Interviewer: An arginine on a helix of the target meets two aspartates from our starting nanobody. The target is small ribosomal subunit protein bS20 from Bacillota.

Its sequence is: MANIKSAKKRIKTIDKKTARNLRVKNHVSEAEKAFLAAVNTGDVAEAEQAFKAAEKKLMQAAAKGTYHKNTVSRTVSRLAKRLNSLKENN

The nanobody starts as: DVQLVESGGGLVQPGGSLRLSCVASGFVFDFYDMGWVRQAPGKGLEWVSEIQDDGTAKYADSVKGRFAISRDNAKNTLYLQMNRLKPEDTAVYYCARGELRDTYIDYAGQGTQVTVSS

Structure prediction before any mutation:
Amino acid sequence: MANIKSAKKRIKTIDKKTARNLRVKNHVSEAEKAFLAAVNTGDVAEAEQAFKAAEKKLMQAAAKGTYHKNTVSRTVSRLAKRLNSLKENN
Amino acid sequence: DVQLVESGGGLVQPGGSLRLSCVASGFVFDFYDMGWVRQAPGKGLEWVSEIQDDGTAKYADSVKGRFAISRDNAKNTLYLQMNRLKPEDTAVYYCARGELRDTYIDYAGQGTQVTVSS
């Protein structure tokens, strides 16, 4: 269901690529949650480490074709804005 | 654990209105553009609308001026207000995340049926 190019792609077939994509998506989501948690604690050093980890997972997802590169670019930019706001207030 | 759950579809007469909702979970909703795509019977997917994290919205020409997309980031919820509905709007509407104008979909819900009968 992740990439639908025609009306006939409603029928899903389970395969190894689909399972790999799900793992990649889950790893990105966990890294994003960890970043937001670090920002919410106000710990700049932890937030910087979590940002680098989330950025790496996002870039890996783009390289594997799991996410569109434009999605990754905008998401990384949004994470960076949150980090910069934290640094400016501390 | 990502879920997108649509609701609010139904049967409506031409000229009527419906409001679709989509509750998101399993990802940080605020970091992503969200939107709606639809699929009419026997047709391919058609992009309808998208909204950025800050509320900036874009629409397909076929719905511009009639549909309004919005989001409530605090509630992880995406909305589509559909006014002046036409029979041509009949479709399954999917809440989705991705590059939707390219029909590149990261996640989509199960869809909600909208039927506009003359």
């Amino acid at each position: 269901m992740a990439n639908i190019k025609s009306a006939k792609k409603r029928i899903k077939t389970i395969d190894k690529k689909t399972a790999r994509n799900l793992r990649v998506k889950n790893h990105v989501s966990e890294a994003e949650k960890a970043f937001l948690a670090a920002v919410n604690t106000g710990d700049v050093a932890e937030a910087e480490q979590a940002f680098k980890a989330a950025e790496k997972k996002l870039m890996q997802a783009a390289a594997k074709g799991t996410y569109h590169k434009n999605t990754v670019s905008r998401t990384v930019s949004r994470l960076a804005k949150r980090l910069n706001s934290l640094k400016e207030n501390n | 654990d990502v879920q997108l759950v649509e609701s609010g579809g139904g049967l409506v007469q031409p000229g009527g209105s419906l409001r679709l909702s989509c509750v998101a979970s399993g990802f940080v909703f605020d970091f992503y553009d969200m939107g709606w795509v639809r699929q009419a019977p026997g047709k391919g997917l058609e992009w309808v609308s998208e909204i950025q994290d800050d509320g900036t919205a874009k629409y397909a020409d076929s719905v511009k001026g009639r549909f309004a997309i919005s989001r409530d980031n605090a509630k992880n919820t995406l909305y589509l207000q559909m006014n002046r509905l036409k029979p041509e709007d009949t479709a399954v509407y999917y809440c989705a995340r991705g590059e939707l104008r390219d029909t590149y979909i990261d996640y989509a819900g199960q869809g909600t049926q909208v039927t506009v009968s003359s």

How are variants judged?

Designer: All structures and binding outcomes here are computed from models, not measured. Each variant is compared with the parent, the best design so far. Numbering is sequential along each chain and follows no antibody scheme.

Interviewer: What would you expect from changing the binder's E to W at position 99?

Designer: Expect much weaker binding. Binder E99 forms a salt bridge with target R74 and lies against H68 and N70. Tryptophan removes the charge and adds bulk, which may be why no reliable binding pose emerges.

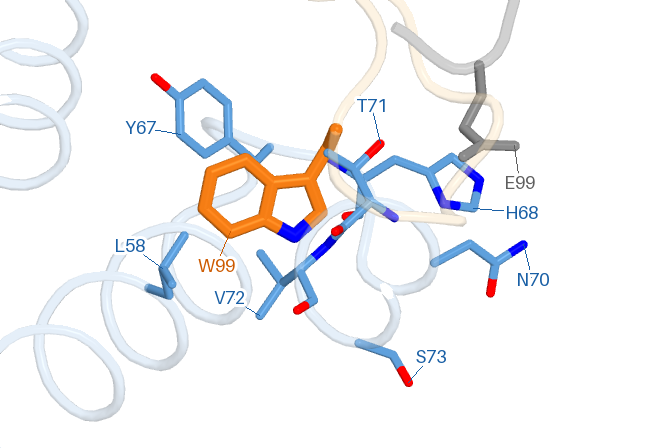
E to W at position 99 is overlaid on the parent's pose, with the old side chain gray, the new one orange, and target residues including H68, N70 and T71 blue. These views use one predicted model apiece and draw its polar contacts as dashes; the description keeps to bonds found in a majority of the models.

Interviewer: Is F to Y at position 31 an improvement?

Designer: No, a large predicted regression. Binder F31 nestles against target E32, L79 and R82 while its backbone hydrogen-bonds to R78. The variant cannot be placed with confidence; perhaps the added hydroxyl is costly to bury beside a leucine.

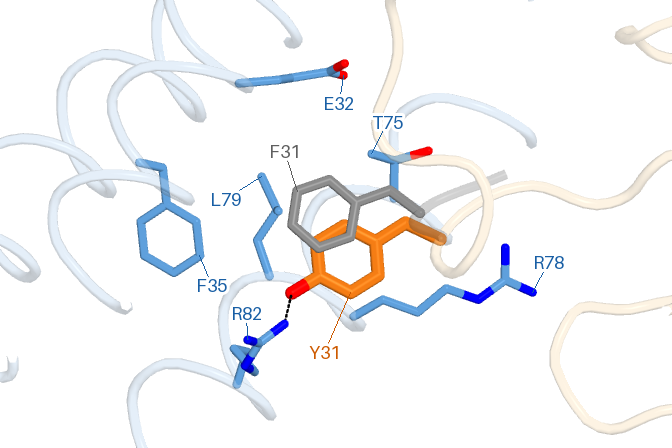
F to Y at position 31 is shown with target E32, R78, L79 and R82.

Interviewer: True or false: F to Y at position 31, T to Y at position 103 and Y to A at position 107 together outperform the parent.

Designer: False, they are predicted to fall far short, with no dependable pose. Binder T103 has no consistent contact, while alanine at 107 removes a ring resting on target K25. Tyrosine at 31 is already damaging alone, so the others' effects are unclear.

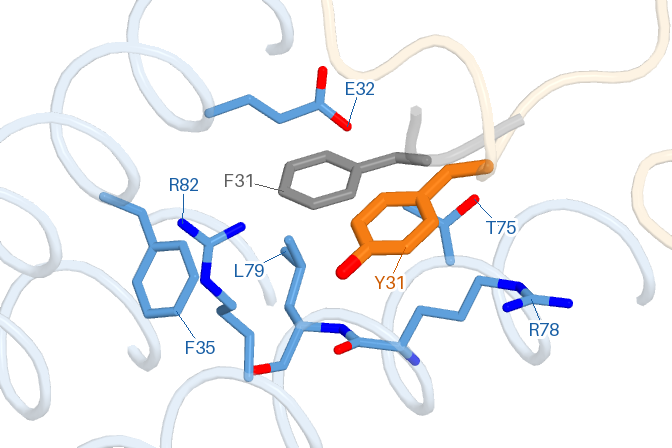
F to Y at position 31 appears beside target E32, T75 and L79.

Interviewer: With E to M at position 99, is the complex more or less stable?

Designer: Less stable in the prediction, and its geometry is uncertain. Methionine is close to glutamate in size but cannot pair with target R74, suggesting that the charge matters here.

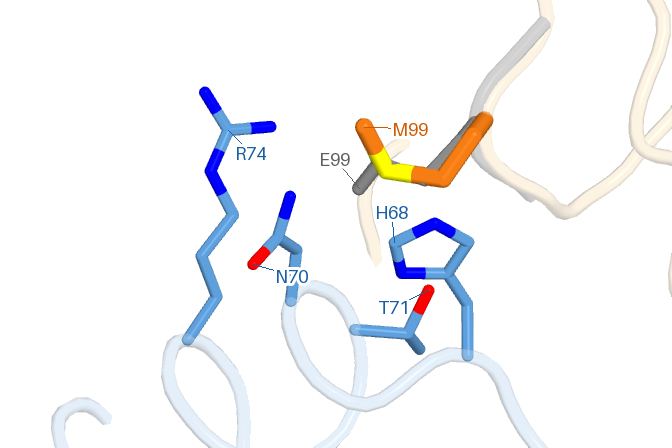
E to M at position 99 is shown with target H68, N70, T71 and R74.

Interviewer: Do D to T at position 30, F to L at position 31 and D to T at position 33 make the association less stable?

Designer: No, it is predicted to be more stable, and this becomes the parent. The pose shifts. Binder T30 only grazes target R82, where aspartate made a salt bridge, and binder T33 replaces bridges to target R74 and R78 with a hydrogen bond to R78. Binder L31 keeps the contacts with target E32, R78 and L79 but leaves R82. The smaller leucine may seat better, though no single change can take the credit.

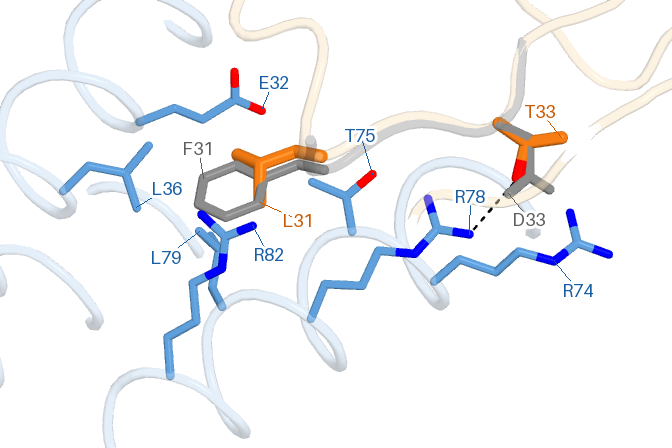
F to L at position 31 and D to T at position 33 are shown with target E32, R74, R78 and L79.

Interviewer: What would you expect from L to I at position 31, Y to W at position 32 and Y to N at position 107?

Designer: Expect far weaker binding, with no trustworthy pose. Binder Y32 hydrogen-bonds to target E32 and lies against T71 and T75. Tryptophan is larger and lacks that hydroxyl, but branching nearer the backbone at 31 or losing the ring at 107 could also hurt.

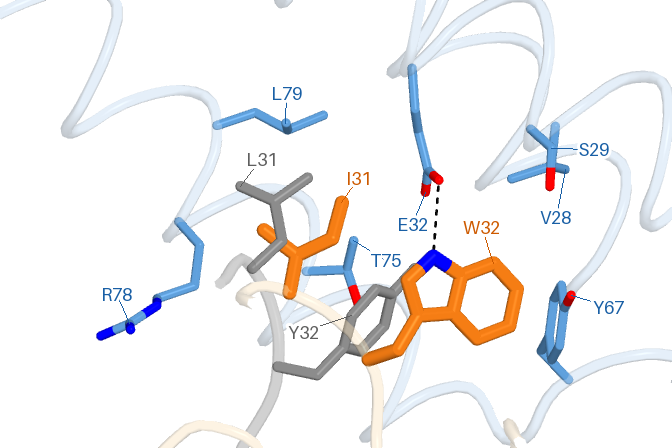
Y to W at position 32 and L to I at position 31 appear with target E32, T75 and L79.

Interviewer: Does G to Y at position 98 improve binding?

Designer: No, predicted binding drops sharply. Binder G98 just brushes target T71. The variant's placement is unresolved, but there may be no room for a ring, or the loop may need glycine's flexibility.

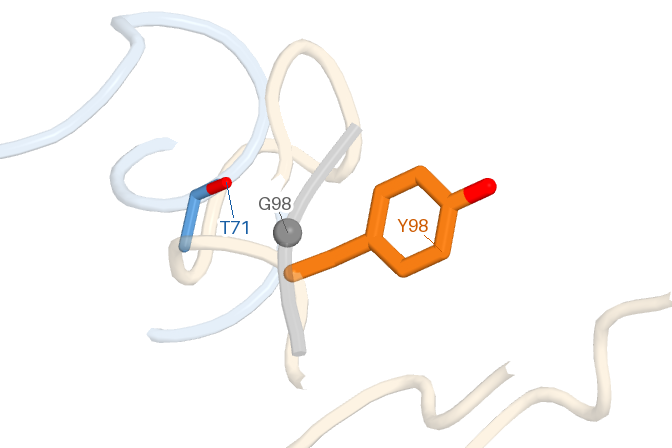
G to Y at position 98 is overlaid on the parent's pose beside target T71.

Interviewer: True or false: L to W at position 31, D to T at position 102 and Y to Q at position 107 beat the parent.

Designer: False, the computed result is far worse, with no convincing pose. Tryptophan may crowd the spot beside target L79. The other changes alter a glancing contact with target H68 and the packing against K25, so the cause is not isolated.

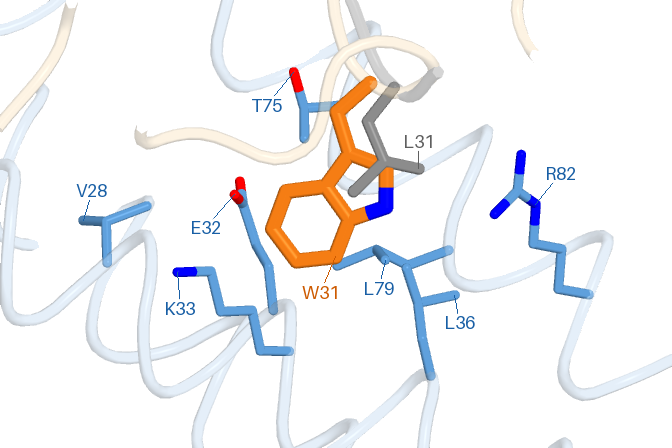
L to W at position 31 is overlaid on the parent's pose near target E32, L36 and L79.

Interviewer: With V to L at position 28, T to D at position 30 and T to D at position 33, is the complex more or less stable?

Designer: Less stable, as modelled, although the salt bridges to target R74, R78 and R82 return. Binder residue 28 moves from target K33 to E32 and L36, while binder L31 loses its contact with target E32. Exposed salt bridges often gain little over contact with water, and may not offset disturbed packing.

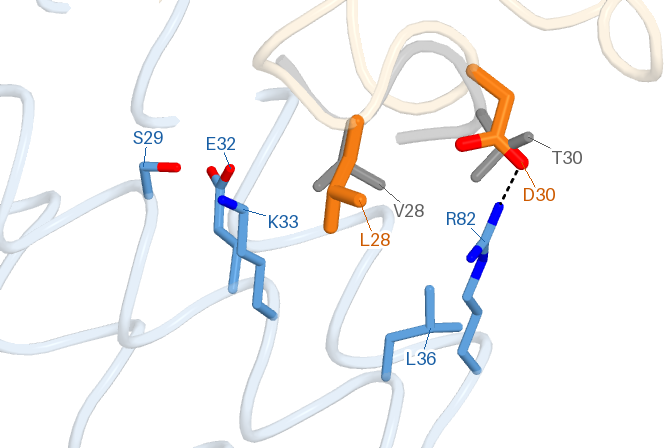
V to L at position 28 and T to D at position 30 are shown with target E32, K33, L36 and R82.

Interviewer: Do Y to S at position 32, D to P at position 53 and E to H at position 99 destabilize the association?

Designer: Yes, severely in the prediction, which settles on no clear pose. Binder D53 and E99 supply the acids that pair with target R78 and R74. Both are removed, along with the ring at 32, and any of these losses could matter.

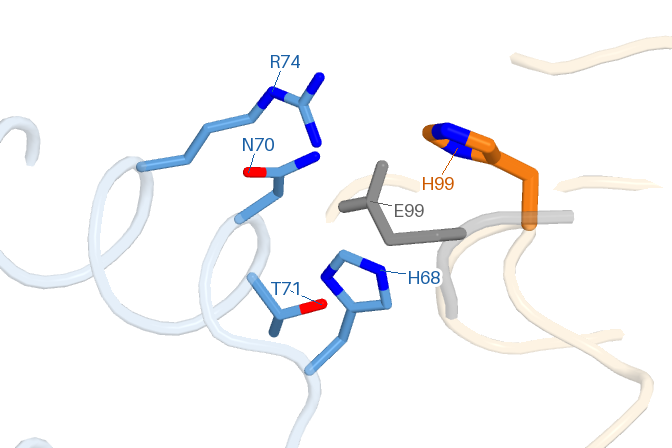
E to H at position 99 is overlaid on the parent's pose near target H68 and R74.

Interviewer: What would you expect from Y to H at position 32, T to D at position 33 and Q to Y at position 52?

Designer: Expect weaker binding. Binder H32 still hydrogen-bonds to target E32 but loses tyrosine's packing. Binder D33 bridges target R74 and R78, while binder residue 52 gives up its faint touch on R78. Elsewhere, the binder gains contacts with target S29, E32 and Y67 and loses one with N70. The missing packing may outweigh the gains.

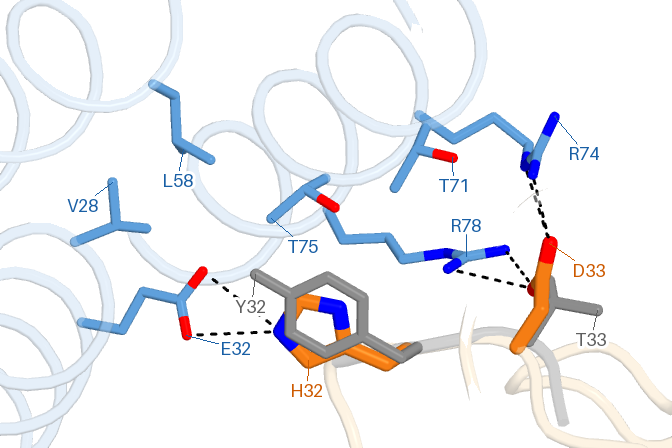
Y to H at position 32 and T to D at position 33 appear with target E32, R74, T75 and R78.

Interviewer: Is L to K at position 31 an improvement?

Designer: No, a large computed regression, without a reliable pose. Leucine offers target L79 a nonpolar partner. Burying lysine's charge there probably costs more than nearby target E32 can repay.

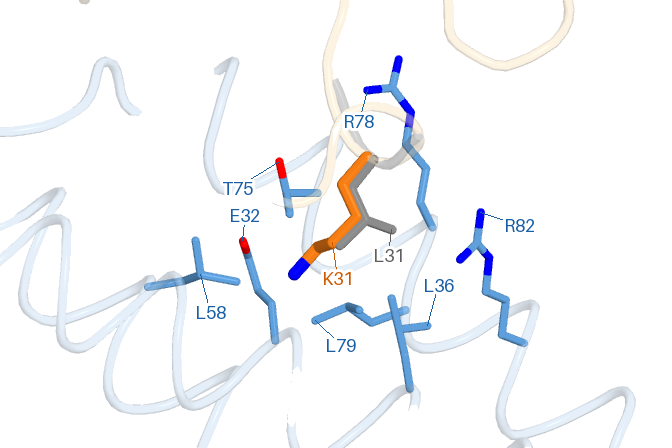
L to K at position 31 is overlaid on the parent's pose among target E32, L79 and R82.

Interviewer: True or false: Y to F at position 104 outperforms the parent.

Designer: True, it is predicted to bind better and becomes the parent. Without its hydroxyl, the ring loses a hydrogen bond to the backbone of target G65, but now lies against T66 as well as Y67 and H68. Binder E99 also loses a hydrogen bond to target T71. A closer fit against this target loop may be worth more than both bonds.

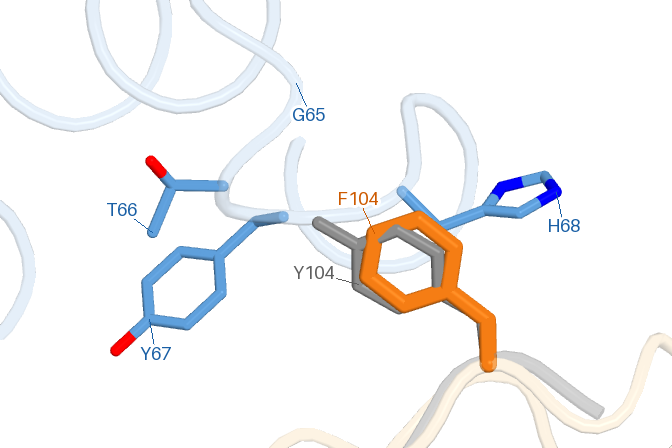
Y to F at position 104 is shown with target G65, T66, Y67 and H68, the old binder overlaid on the new pose.

Interviewer: With F to E at position 104, is the complex more or less stable?

Designer: Far less stable, by prediction, and the pose is in doubt. A charged glutamate is presumably a poor substitute for a flat ring covering target T66, Y67 and H68.

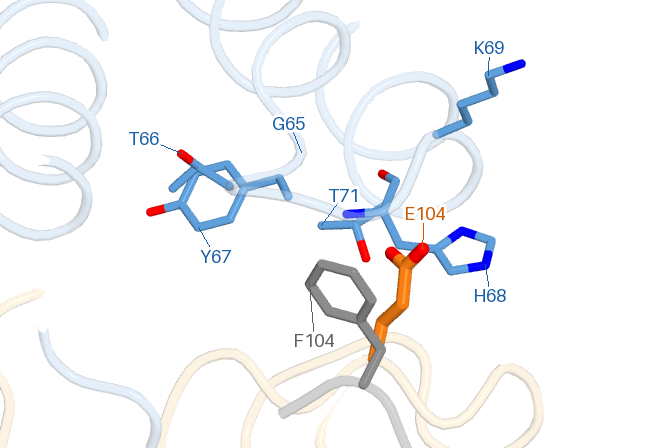
F to E at position 104 is overlaid on the parent's pose beside target T66, Y67 and H68.

Interviewer: Do Y to K at position 32, E to F at position 99 and D to Q at position 102 weaken the association?

Designer: Yes, predicted stability falls steeply, leaving no credible pose. The binder loses the ring against target T71 and T75 and the acid facing R74. Binder D102's hydrogen bond to target H68 is also at risk. These effects cannot be separated.

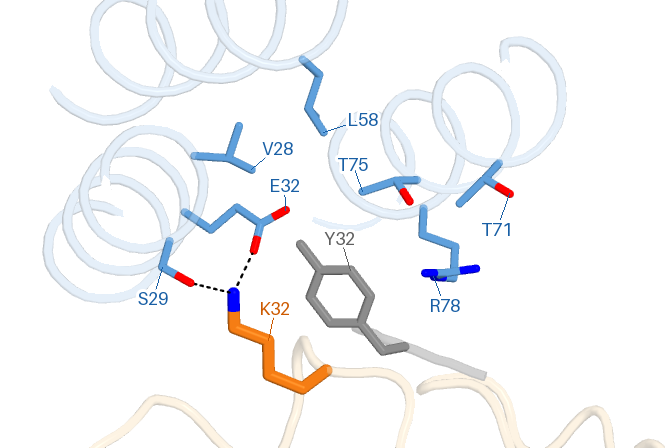
Y to K at position 32 is shown with target E32, T71 and T75.

Interviewer: What would you expect from T to S at position 30, D to E at position 53 and I to L at position 105?

Designer: Expect much weaker binding, conservative as they look. In the parent, T30 hydrogen-bonds to target R82, D53 pairs with target R78, and I105 rests on target I14. Exact length and branching may matter, but with no firm pose the contacts cannot explain the drop.

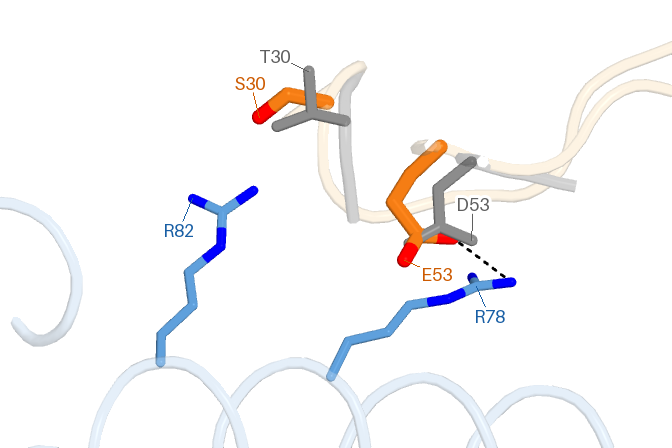
D to E at position 53 and T to S at position 30 appear with target R78 and R82.

Interviewer: Does L to Y at position 31 improve binding?

Designer: No, it is predicted to be far worse, with uncertain placement. Leucine fits against target E32 and L79, and phenylalanine also sits there in the starting design, so tyrosine's extra reach and polar tip are the likely trouble.

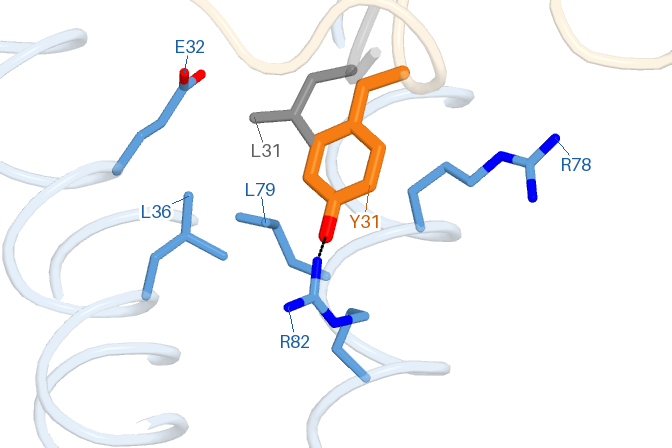
L to Y at position 31 is shown with target E32, L36 and L79.

Interviewer: True or false: F to L at position 27 outperforms the parent.

Designer: True, predicted binding improves, and the change is kept. Neither side chain touches the target consistently, so the effect is probably indirect, through the shape of the binder's loop. Binder L31 gains packing with target L36 and R82, binder V28 trades target L36 for S29, and binder T30 loses its side-chain hydrogen bond to target R82.

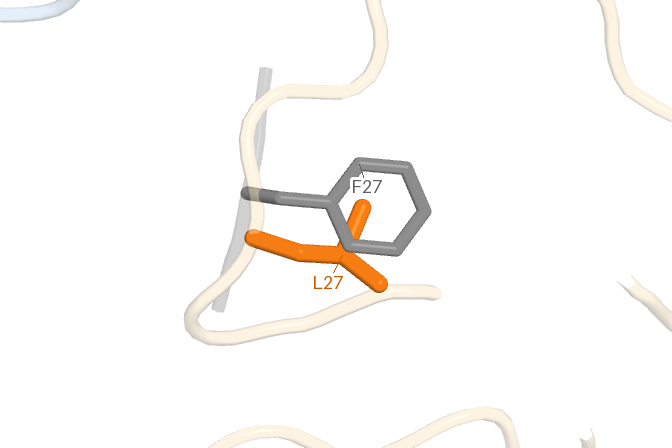
F to L at position 27 is shown with no target residue near enough to draw.

Interviewer: Which design is best overall?

Designer: That one, which is predicted to bind far better than the start. It carries L27, T30, L31, T33 and F104.

Its sequence is: DVQLVESGGGLVQPGGSLRLSCVASGLVFTLYTMGWVRQAPGKGLEWVSEIQDDGTAKYADSVKGRFAISRDNAKNTLYLQMNRLKPEDTAVYYCARGELRDTFIDYAGQGTQVTVSS

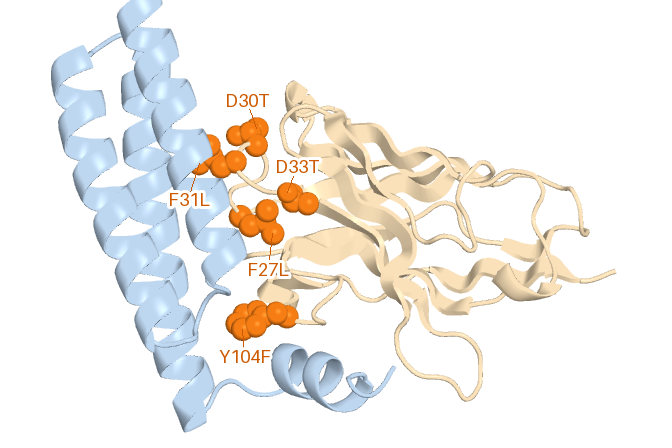
The whole final complex has the target pale blue, the binder pale orange, and side chains that differ from the start as orange spheres.

Interviewer: What does this target want from a binder?

Designer: The predictions favor well-fitted packing at three binder positions: leucine at 31 against target L36 and L79, tyrosine at 32 against target T71 and T75 with a hydrogen bond to E32, and phenylalanine at 104 on the target loop from T66 to H68. Binder R97, D106 and Y107 add contacts around target Y67 and K25, and leucine at 27 seems to help indirectly.

They also favor selectively placed acids: binder E99 facing target R74 and, on less direct evidence, binder D53 facing target R78. At binder positions 30 and 33, designs with threonine fare better than those with aspartate, though always alongside other changes. The predictions argue against tyrosine or lysine at 31, a bulky ring at 98, losing the acid at 99 and adding one at 104.